# Nanobody variants against a bacterial SUI1 domain-containing protein

The target was a SUI1 domain-containing protein from bacteria.

Target sequence: MSEIFFSTDPRFCSHCKHIPCICNRLGAPKKQTEPVRVRFAKNAKGSGMTLVERLPLHPEGKEELLKKLKKSLGCGGTVKEGRLEIQGEKKQQTAALLEKEGYKVRVL

Starting nanobody, numbered sequentially along the chain: QVQLQESGGGLVQAGGSLRLSCAASGRIDSNYEIGWFRKAPGKEREFVAAIELKYGYEYYADSVKGRFAFSRDNAKNTVYLQMNSLKPEDTAVYYCVAADREYFDYDYGDDNAYWGQGTQVTVSS

Modelled complex:
Amino acid sequence: MSEIFFSTDPRFCSHCKHIPCICNRLGAPKKQTEPVRVRFAKNAKGSGMTLVERLPLHPEGKEELLKKLKKSLGCGGTVKEGRLEIQGEKKQQTAALLEKEGYKVRVL
Amino acid sequence: QVQLQESGGGLVQAGGSLRLSCAASGRIDSNYEIGWFRKAPGKEREFVAAIELKYGYEYYADSVKGRFAFSRDNAKNTVYLQMNSLKPEDTAVYYCVAADREYFDYDYGDDNAYWGQGTQVTVSS
């Protein structure tokens, strides 16, 4: 496992591991160490959603990517726990859009 | 330290049902997924299904979707996989696996994971 960096400095951002936070950077794909993962899940209530995981983006970048995907797919979605949740069973369409954005993608 | 014990395998005719159990002997972090892989002779090990302990999200391979379903008994620290409408191609040794959600990888499944010993499921035509 990679070592976990953390700090008691109140300006420390646990997400980007920087002091001060630089999570406001947007848009560009980051260097990938592994493929973006796309899988279909049923939640505890039985409805279905497409999950996009292992995105190498800061939180603002994830929100911007989600906005693009929602527009292109014509459906709702949210960012939760660092992953995108997209309504419906849309693994292949989502993967295609992510590939157009320049990501390496693995559909599960 | 976590150890997984599968049970519930057996011989069943096509169209029948079995319920697999996976009991954990220890505390499993809520960030873990628990799931099943299967290995048939002459085939590579393949993902079957998984459930996230924290959010209850369930994942199924396309080949079993609609036929297999999870349930849980938290008091017994046990997950169940109900397998309905079984087919001869479902014949395999089924392994329970538990891993942190970040490391649960369908393609090689055994990296940073706890594995059970396996239980045989045989579906006759």

All structures and binding outcomes described here were computed, not measured.

## D105E

Binder D105, in CDR3, formed a salt bridge with target R106. Lengthening it to glutamate was predicted to be deleterious, and the starting design remained the parent sequence. E105 kept the salt bridge, so the contacts did not explain the loss, though a longer, more flexible side chain may have cost more to hold in place.

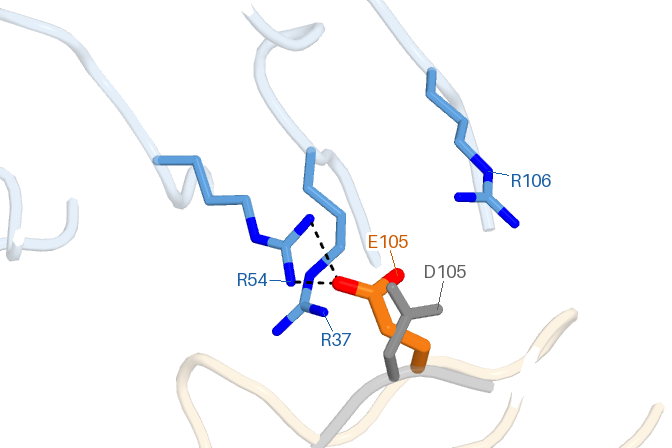
D105E beside target R37, R54 and R106, with the old side chain gray, the new one orange and target residues blue. Here and below, any dashes link polar atoms that lie close in one sampled model; the description keeps to bonds found in a majority of the models.

## Y55F + Y57F

These mutations removed two hydroxyls from CDR2. Binder Y55 lay against target K80 and E81, hydrogen bonding to E81, while Y57 covered target A41, N43, M49, L51, R83 and E85, hydrogen bonding to E85. Predicted binding was greatly reduced, and the variant could not be placed reliably on the target. Either lost hydrogen bond might have mattered.

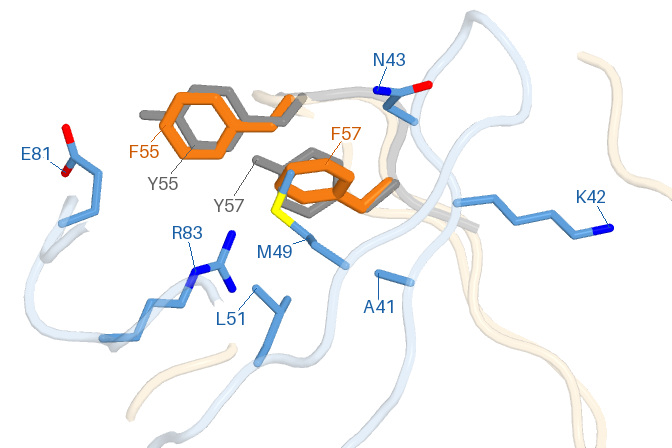
Y55F and Y57F with target A41, N43, M49, L51, E81 and R83.

## Y59W + Y103L

Binder Y59, in CDR2, hydrogen bonded to target R39 and rested on R39, F40, A41 and L51. Y103, in CDR3, touched target M1. The variant ranked far lower, with an uncertain binding mode. Tryptophan may have been too bulky for the tyrosine's site, but the leucine could also have contributed.

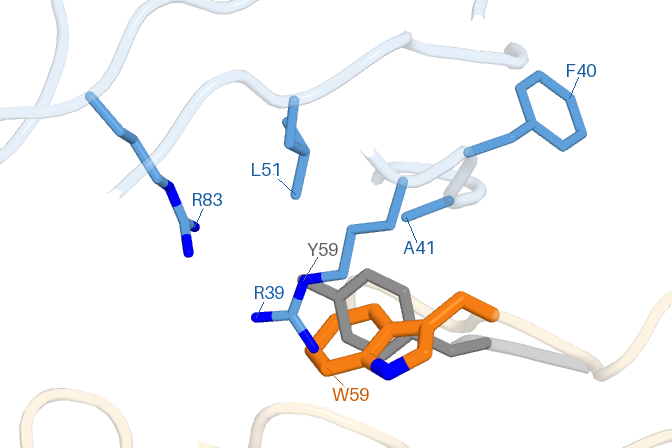
Y59W with target R39, F40, A41, L51 and R83.

## Y55F + Y59G

This variant removed the binder hydroxyl that reached target E81 and the entire side chain lying across target R39, F40, A41 and L51. It was expected to reduce affinity sharply, and no dependable complex emerged. Glycine probably left that patch uncovered and loosened the binder's backbone, although its effect was not isolated.

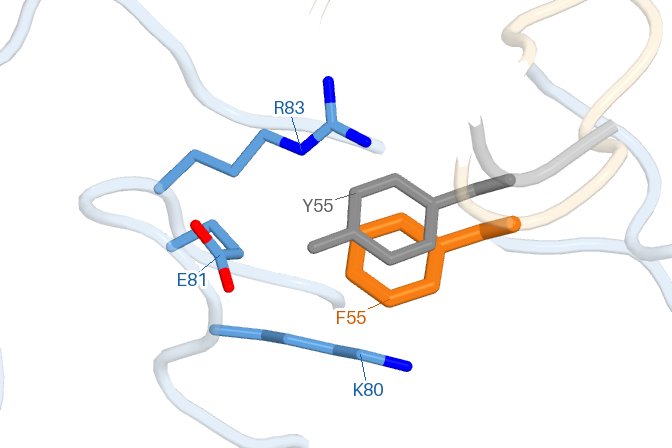
Y55F beside target K80, E81 and R83.

## Y57S + R101E

Binder Y57 covered the patch around target M49 and L51. R101, in CDR3, made a backbone hydrogen bond to target R37 and lay against R83 despite their shared positive charge. The pair was expected to hurt badly, and the variant's placement was unreliable. Any benefit from reversing the charge was perhaps outweighed by losing the broad tyrosine ring.

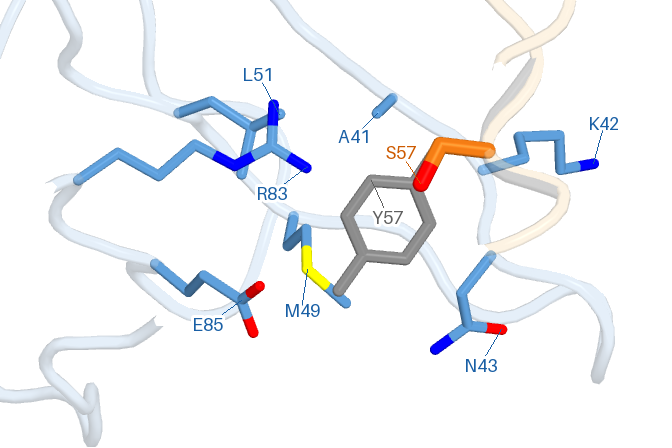
Y57S with target A41, N43, M49, L51, R83 and E85.

## Y59W + Y103I

Tryptophan again replaced the binder tyrosine at target R39, this time with isoleucine replacing the one at target M1. Predicted binding was much reduced, with no trustworthy pose. The shared tryptophan was a plausible cause, but both Y59W variants had also lost the ring at 103.

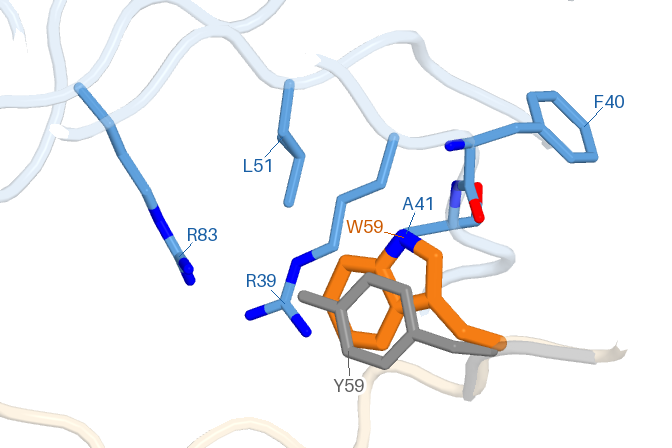
Y59W near target R39, F40, A41 and L51.

## Y55F + D100P

Binder Y55 packed and hydrogen bonded at target E81, whereas D100, in CDR3, had no persistent target contact. This variant ranked higher and became the parent sequence.

F55 still lay against target K80 and E81, so the hydrogen bond appeared dispensable. That cast suspicion on Y57F and Y59G in the earlier pairs. P100 made no lasting contact but may have stiffened CDR3, and a like-charge approach between binder E52 and target E53 disappeared. Neither mutation could be given sole credit.

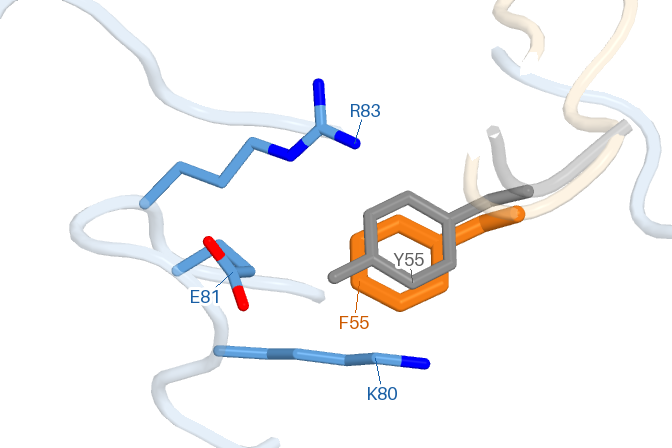
Y55F with target K80, E81 and R83.

## E58V + F104E

Both binder residues bonded through the backbone, E58 in CDR2 to the main chain of target K42, and F104 in CDR3 to target R37. The combination was predicted to be strongly deleterious. Both bonds survived, but E104 sat near the like-charged target E34, and binder Y57 lost its packing on target A41. Repulsion may have contributed, as may the valine next to Y57.

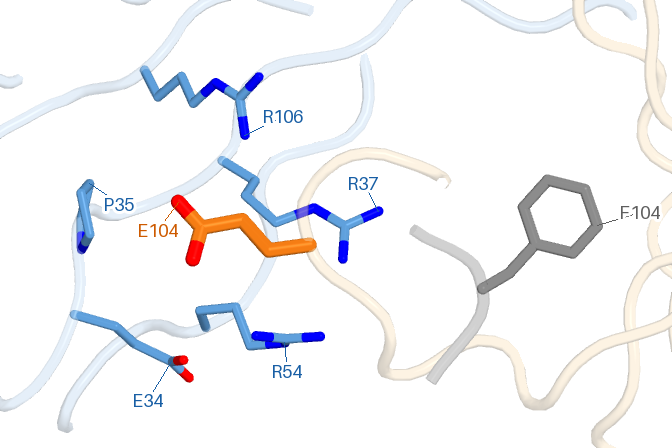
F104E with target E34, P35, R37, R54 and R106.

## F55Y + G109L

Binder F55 rested on target K80 and E81, and G109, in CDR3, had no regular contact with the target. Predicted binding was essentially unchanged, so the parent sequence was kept.

Y55 regained its hydrogen bond to target E81, while L109 made no steady contact. Binder E52 gained a salt bridge to target R39 but again approached target E53. The mutations could each have been neutral, or could have offset one another.

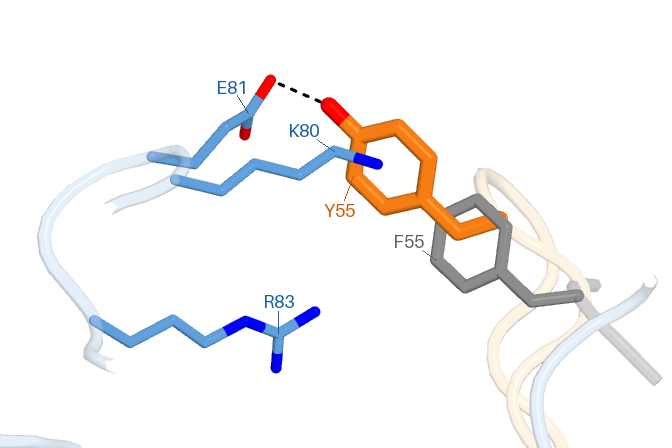
F55Y beside target K80, E81 and R83.

## F104H

Binder F104 made a backbone hydrogen bond to target R37. Histidine here ranked far lower than the parent sequence. H104 gave up that bond and instead packed against and hydrogen bonded to target R39, while binder E52 moved near both R39 and E53 of the target. The phenyl ring may have supported a CDR3 shape that a smaller, polar ring could not.

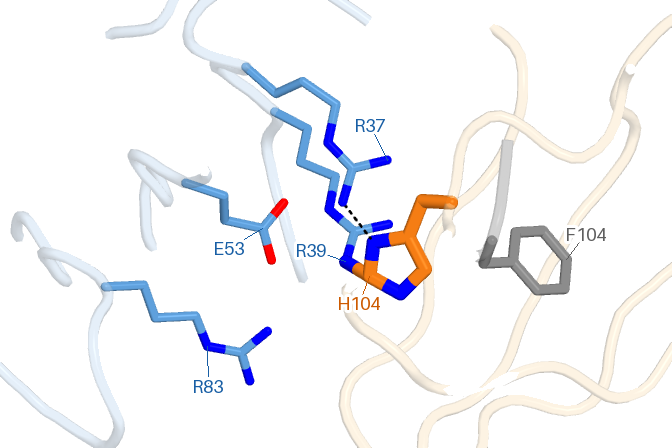
F104H with target R37, R39, E53 and R83.

## Y57E

In the parent sequence, binder Y57 lay across target A41, N43, M49, L51 and R83, with hydrogen bonds to K80 and E85. Glutamate was expected to reduce affinity greatly, and the model gave no reliable pose. This single mutation showed the position's importance directly. A carboxylate probably suited neither the nonpolar M49 and L51 nor the acidic E85.

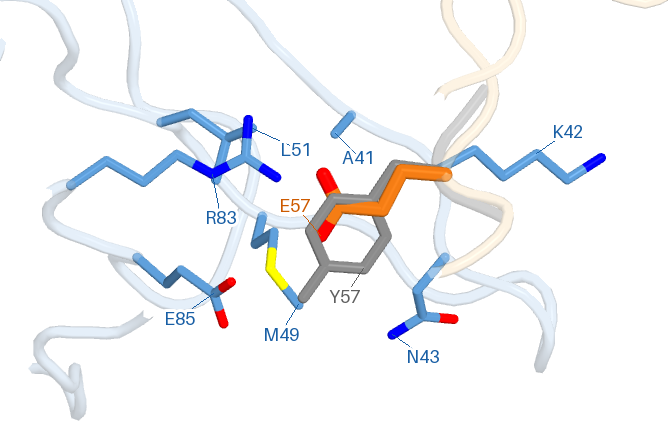
Y57E with target A41, N43, M49, L51, R83 and E85.

## G109L

Binder G109, which had no lasting target contact, was now changed alone. Predicted binding was improved, and L109 joined F55 and P100 in the parent sequence.

The leucine did not engage the target. A like-charge approach between binder E33 and target E53 vanished, but it had also vanished in poorer variants, so the contacts offered little explanation. Replacing glycine may have steadied CDR3. The result also suggested that restoring Y55 had earlier cancelled this gain.

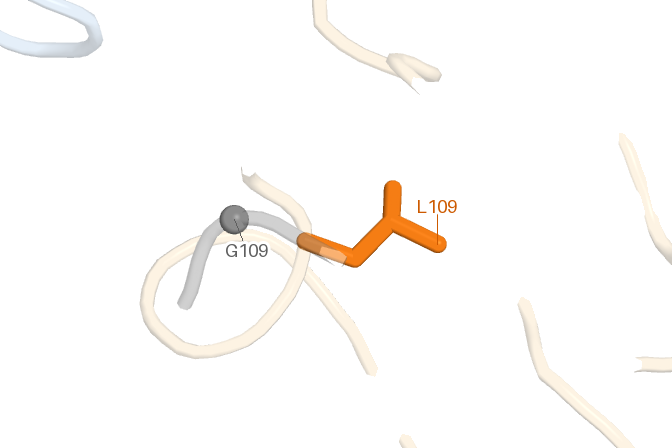
G109L, with no target residue close enough to be drawn.

## K54R + F104G

Binder K54, in CDR2, formed a salt bridge with target E81, and F104 bonded through its backbone to target R37. Together the mutations were expected to hurt substantially.

The new arginine kept the bridge to E81. G104 only grazed target R37 and R39, and binder D105 lost a salt bridge it had by then formed with target R54. A loosened CDR3 seemed the likelier cause, although K54R was not tested alone.

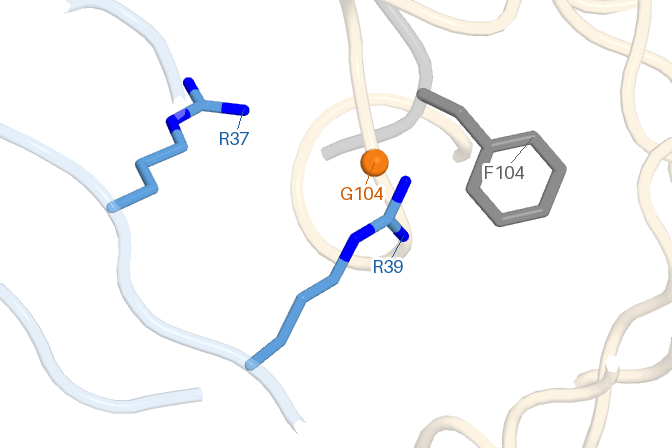
F104G beside target R37 and R39.

## G56L

Binder G56, in CDR2, lightly brushed target K42, N43 and A44. Leucine was predicted to be neutral and was not carried forward. L56 only skimmed K42, and binder D62 came near the like-charged target E89. The added side chain apparently found little surface to bury.

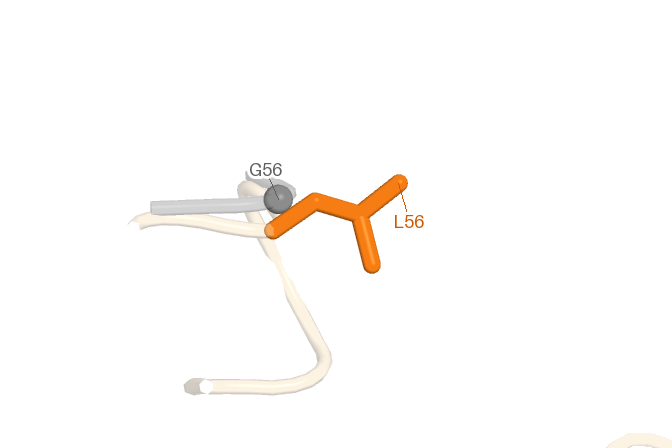
G56L, with no target residue near enough to be shown.

## R101N + E102Y

Binder R101 lay against target R83 and hydrogen bonded to the backbone of target E81, while E102 made a backbone hydrogen bond to target R54. The variant ranked about level with the parent sequence, which was retained.

N101 made a backbone hydrogen bond to target R37. Y102 kept the bond to R54, packed against target K17, E34 and R54, and hydrogen bonded to E34. Binder Y108 also reached target R54, but binder Y106 left target L108. CDR3 seemed to have traded contacts without a net gain.

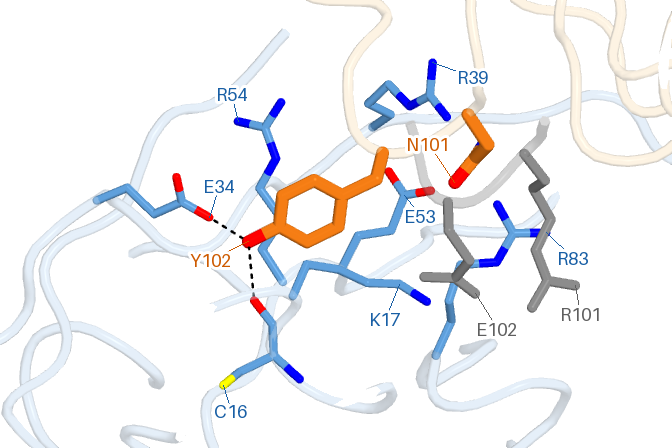
R101N and E102Y with target K17, E34, R39, E53, R54 and R83.

## Y103F + F104H

Binder Y103 now had only a glancing contact with target R54, and F104 retained its backbone bond to target R37. Predicted binding was reduced by this pair.

F103 had no steady contact, and H104 lay on target L108 without the R37 bond. Binder R101, D105 and Y106 lost their packing on target R83, salt bridge to target R54 and packing on target L108, respectively. As with F104H alone, the histidine appeared to have rearranged the loop.

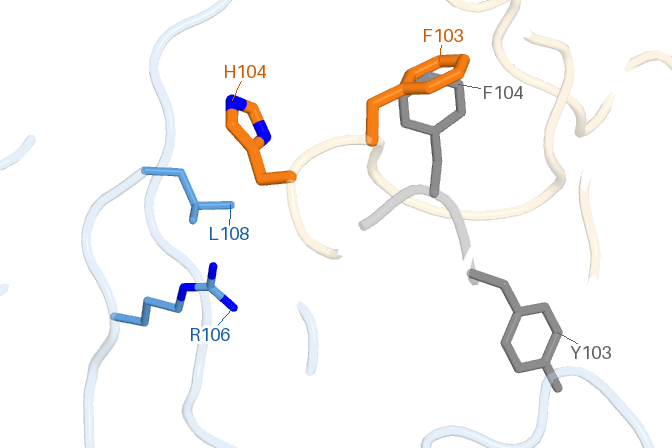
Y103F and F104H with target R106 and L108.

## E58N

The main chain of binder E58 hydrogen bonded to that of target K42. Asparagine was expected to reduce affinity markedly. The bond persisted, leaving the loss unexplained by contacts. Both replacements tried here removed a negative charge, so longer-range attraction to the nearby lysine may have mattered.

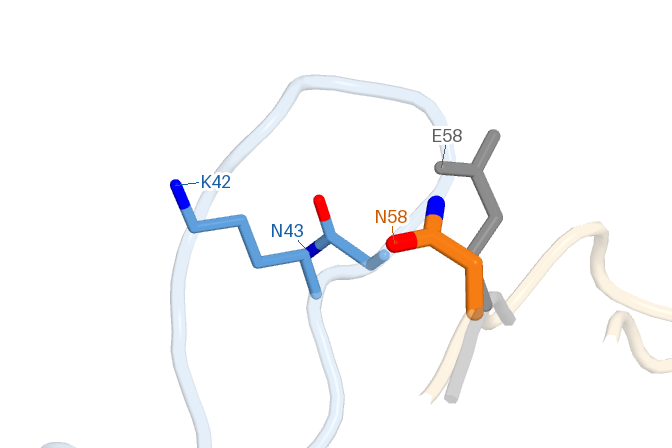
E58N beside target K42 and N43.

## F55L + Y103N

Binder F55 packed against target K80 and E81, while Y103 scarcely reached target R54. The pair was expected to enhance affinity, and both mutations were kept.

L55 preserved the packing, and N103 had no persistent contact. Binder K54 gained packing on target E81, while binder Y57 lost its hydrogen bond to target K80. The smaller leucine may have let K54 settle closer, and asparagine may have suited an exposed position, but their contributions were not separated.

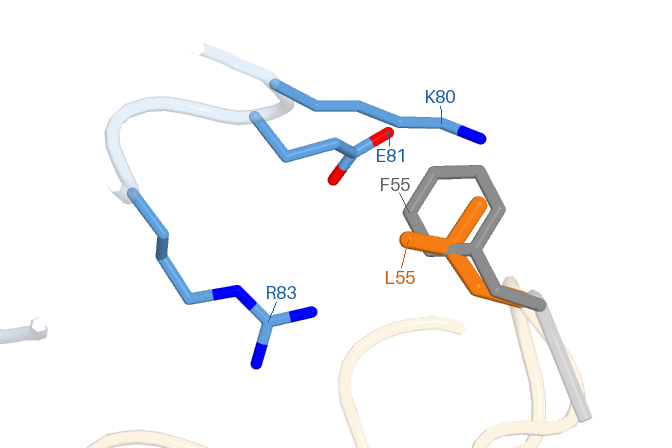
F55L with target K80, E81 and R83.

## The resulting design

The best design carried Y55L + D100P + Y103N + G109L. It ranked far higher than the starting nanobody, and its interface was predicted with confidence.

Final sequence: QVQLQESGGGLVQAGGSLRLSCAASGRIDSNYEIGWFRKAPGKEREFVAAIELKLGYEYYADSVKGRFAFSRDNAKNTVYLQMNSLKPEDTAVYYCVAAPRENFDYDYLDDNAYWGQGTQVTVSS

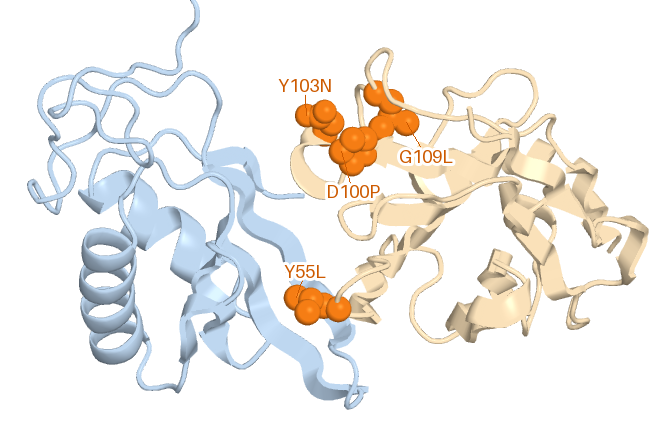
The final complex, with the target pale blue, the binder pale orange and side chains that differ from the start as orange spheres.

## What the predictions favored

The predictions favored two binder tyrosines on the target's strands: Y57 over A41, M49 and L51 with a hydrogen bond to E85, and Y59 over R39, F40, A41 and L51 with a hydrogen bond to R39. Every variant replacing either ranked far lower, though only Y57E was tested alone. Binder E58 and F104 were also best retained, even though their hydrogen bonds came from the backbone.

Complementary charges surrounded this core. Binder E33 paired with target R39, E52 with target R83, D105 with target R54 and R106, and D107 with target R106. Binder K54 and R101 met target E81, and K65 met target E89. At binder position 105, aspartate was preferred to glutamate.

There was room for change at binder position 55, where nonpolar packing on target K80 and E81 sufficed, and at CDR3 positions with little target contact. Leucine at 109 was predicted to help alone, while proline at 100 and asparagine at 103 appeared in improved pairs. The predictions argued against an acid at 57, asparagine at 58 and histidine at 104, and gave no reason to add contacts at the expense of the existing CDR3 arrangement.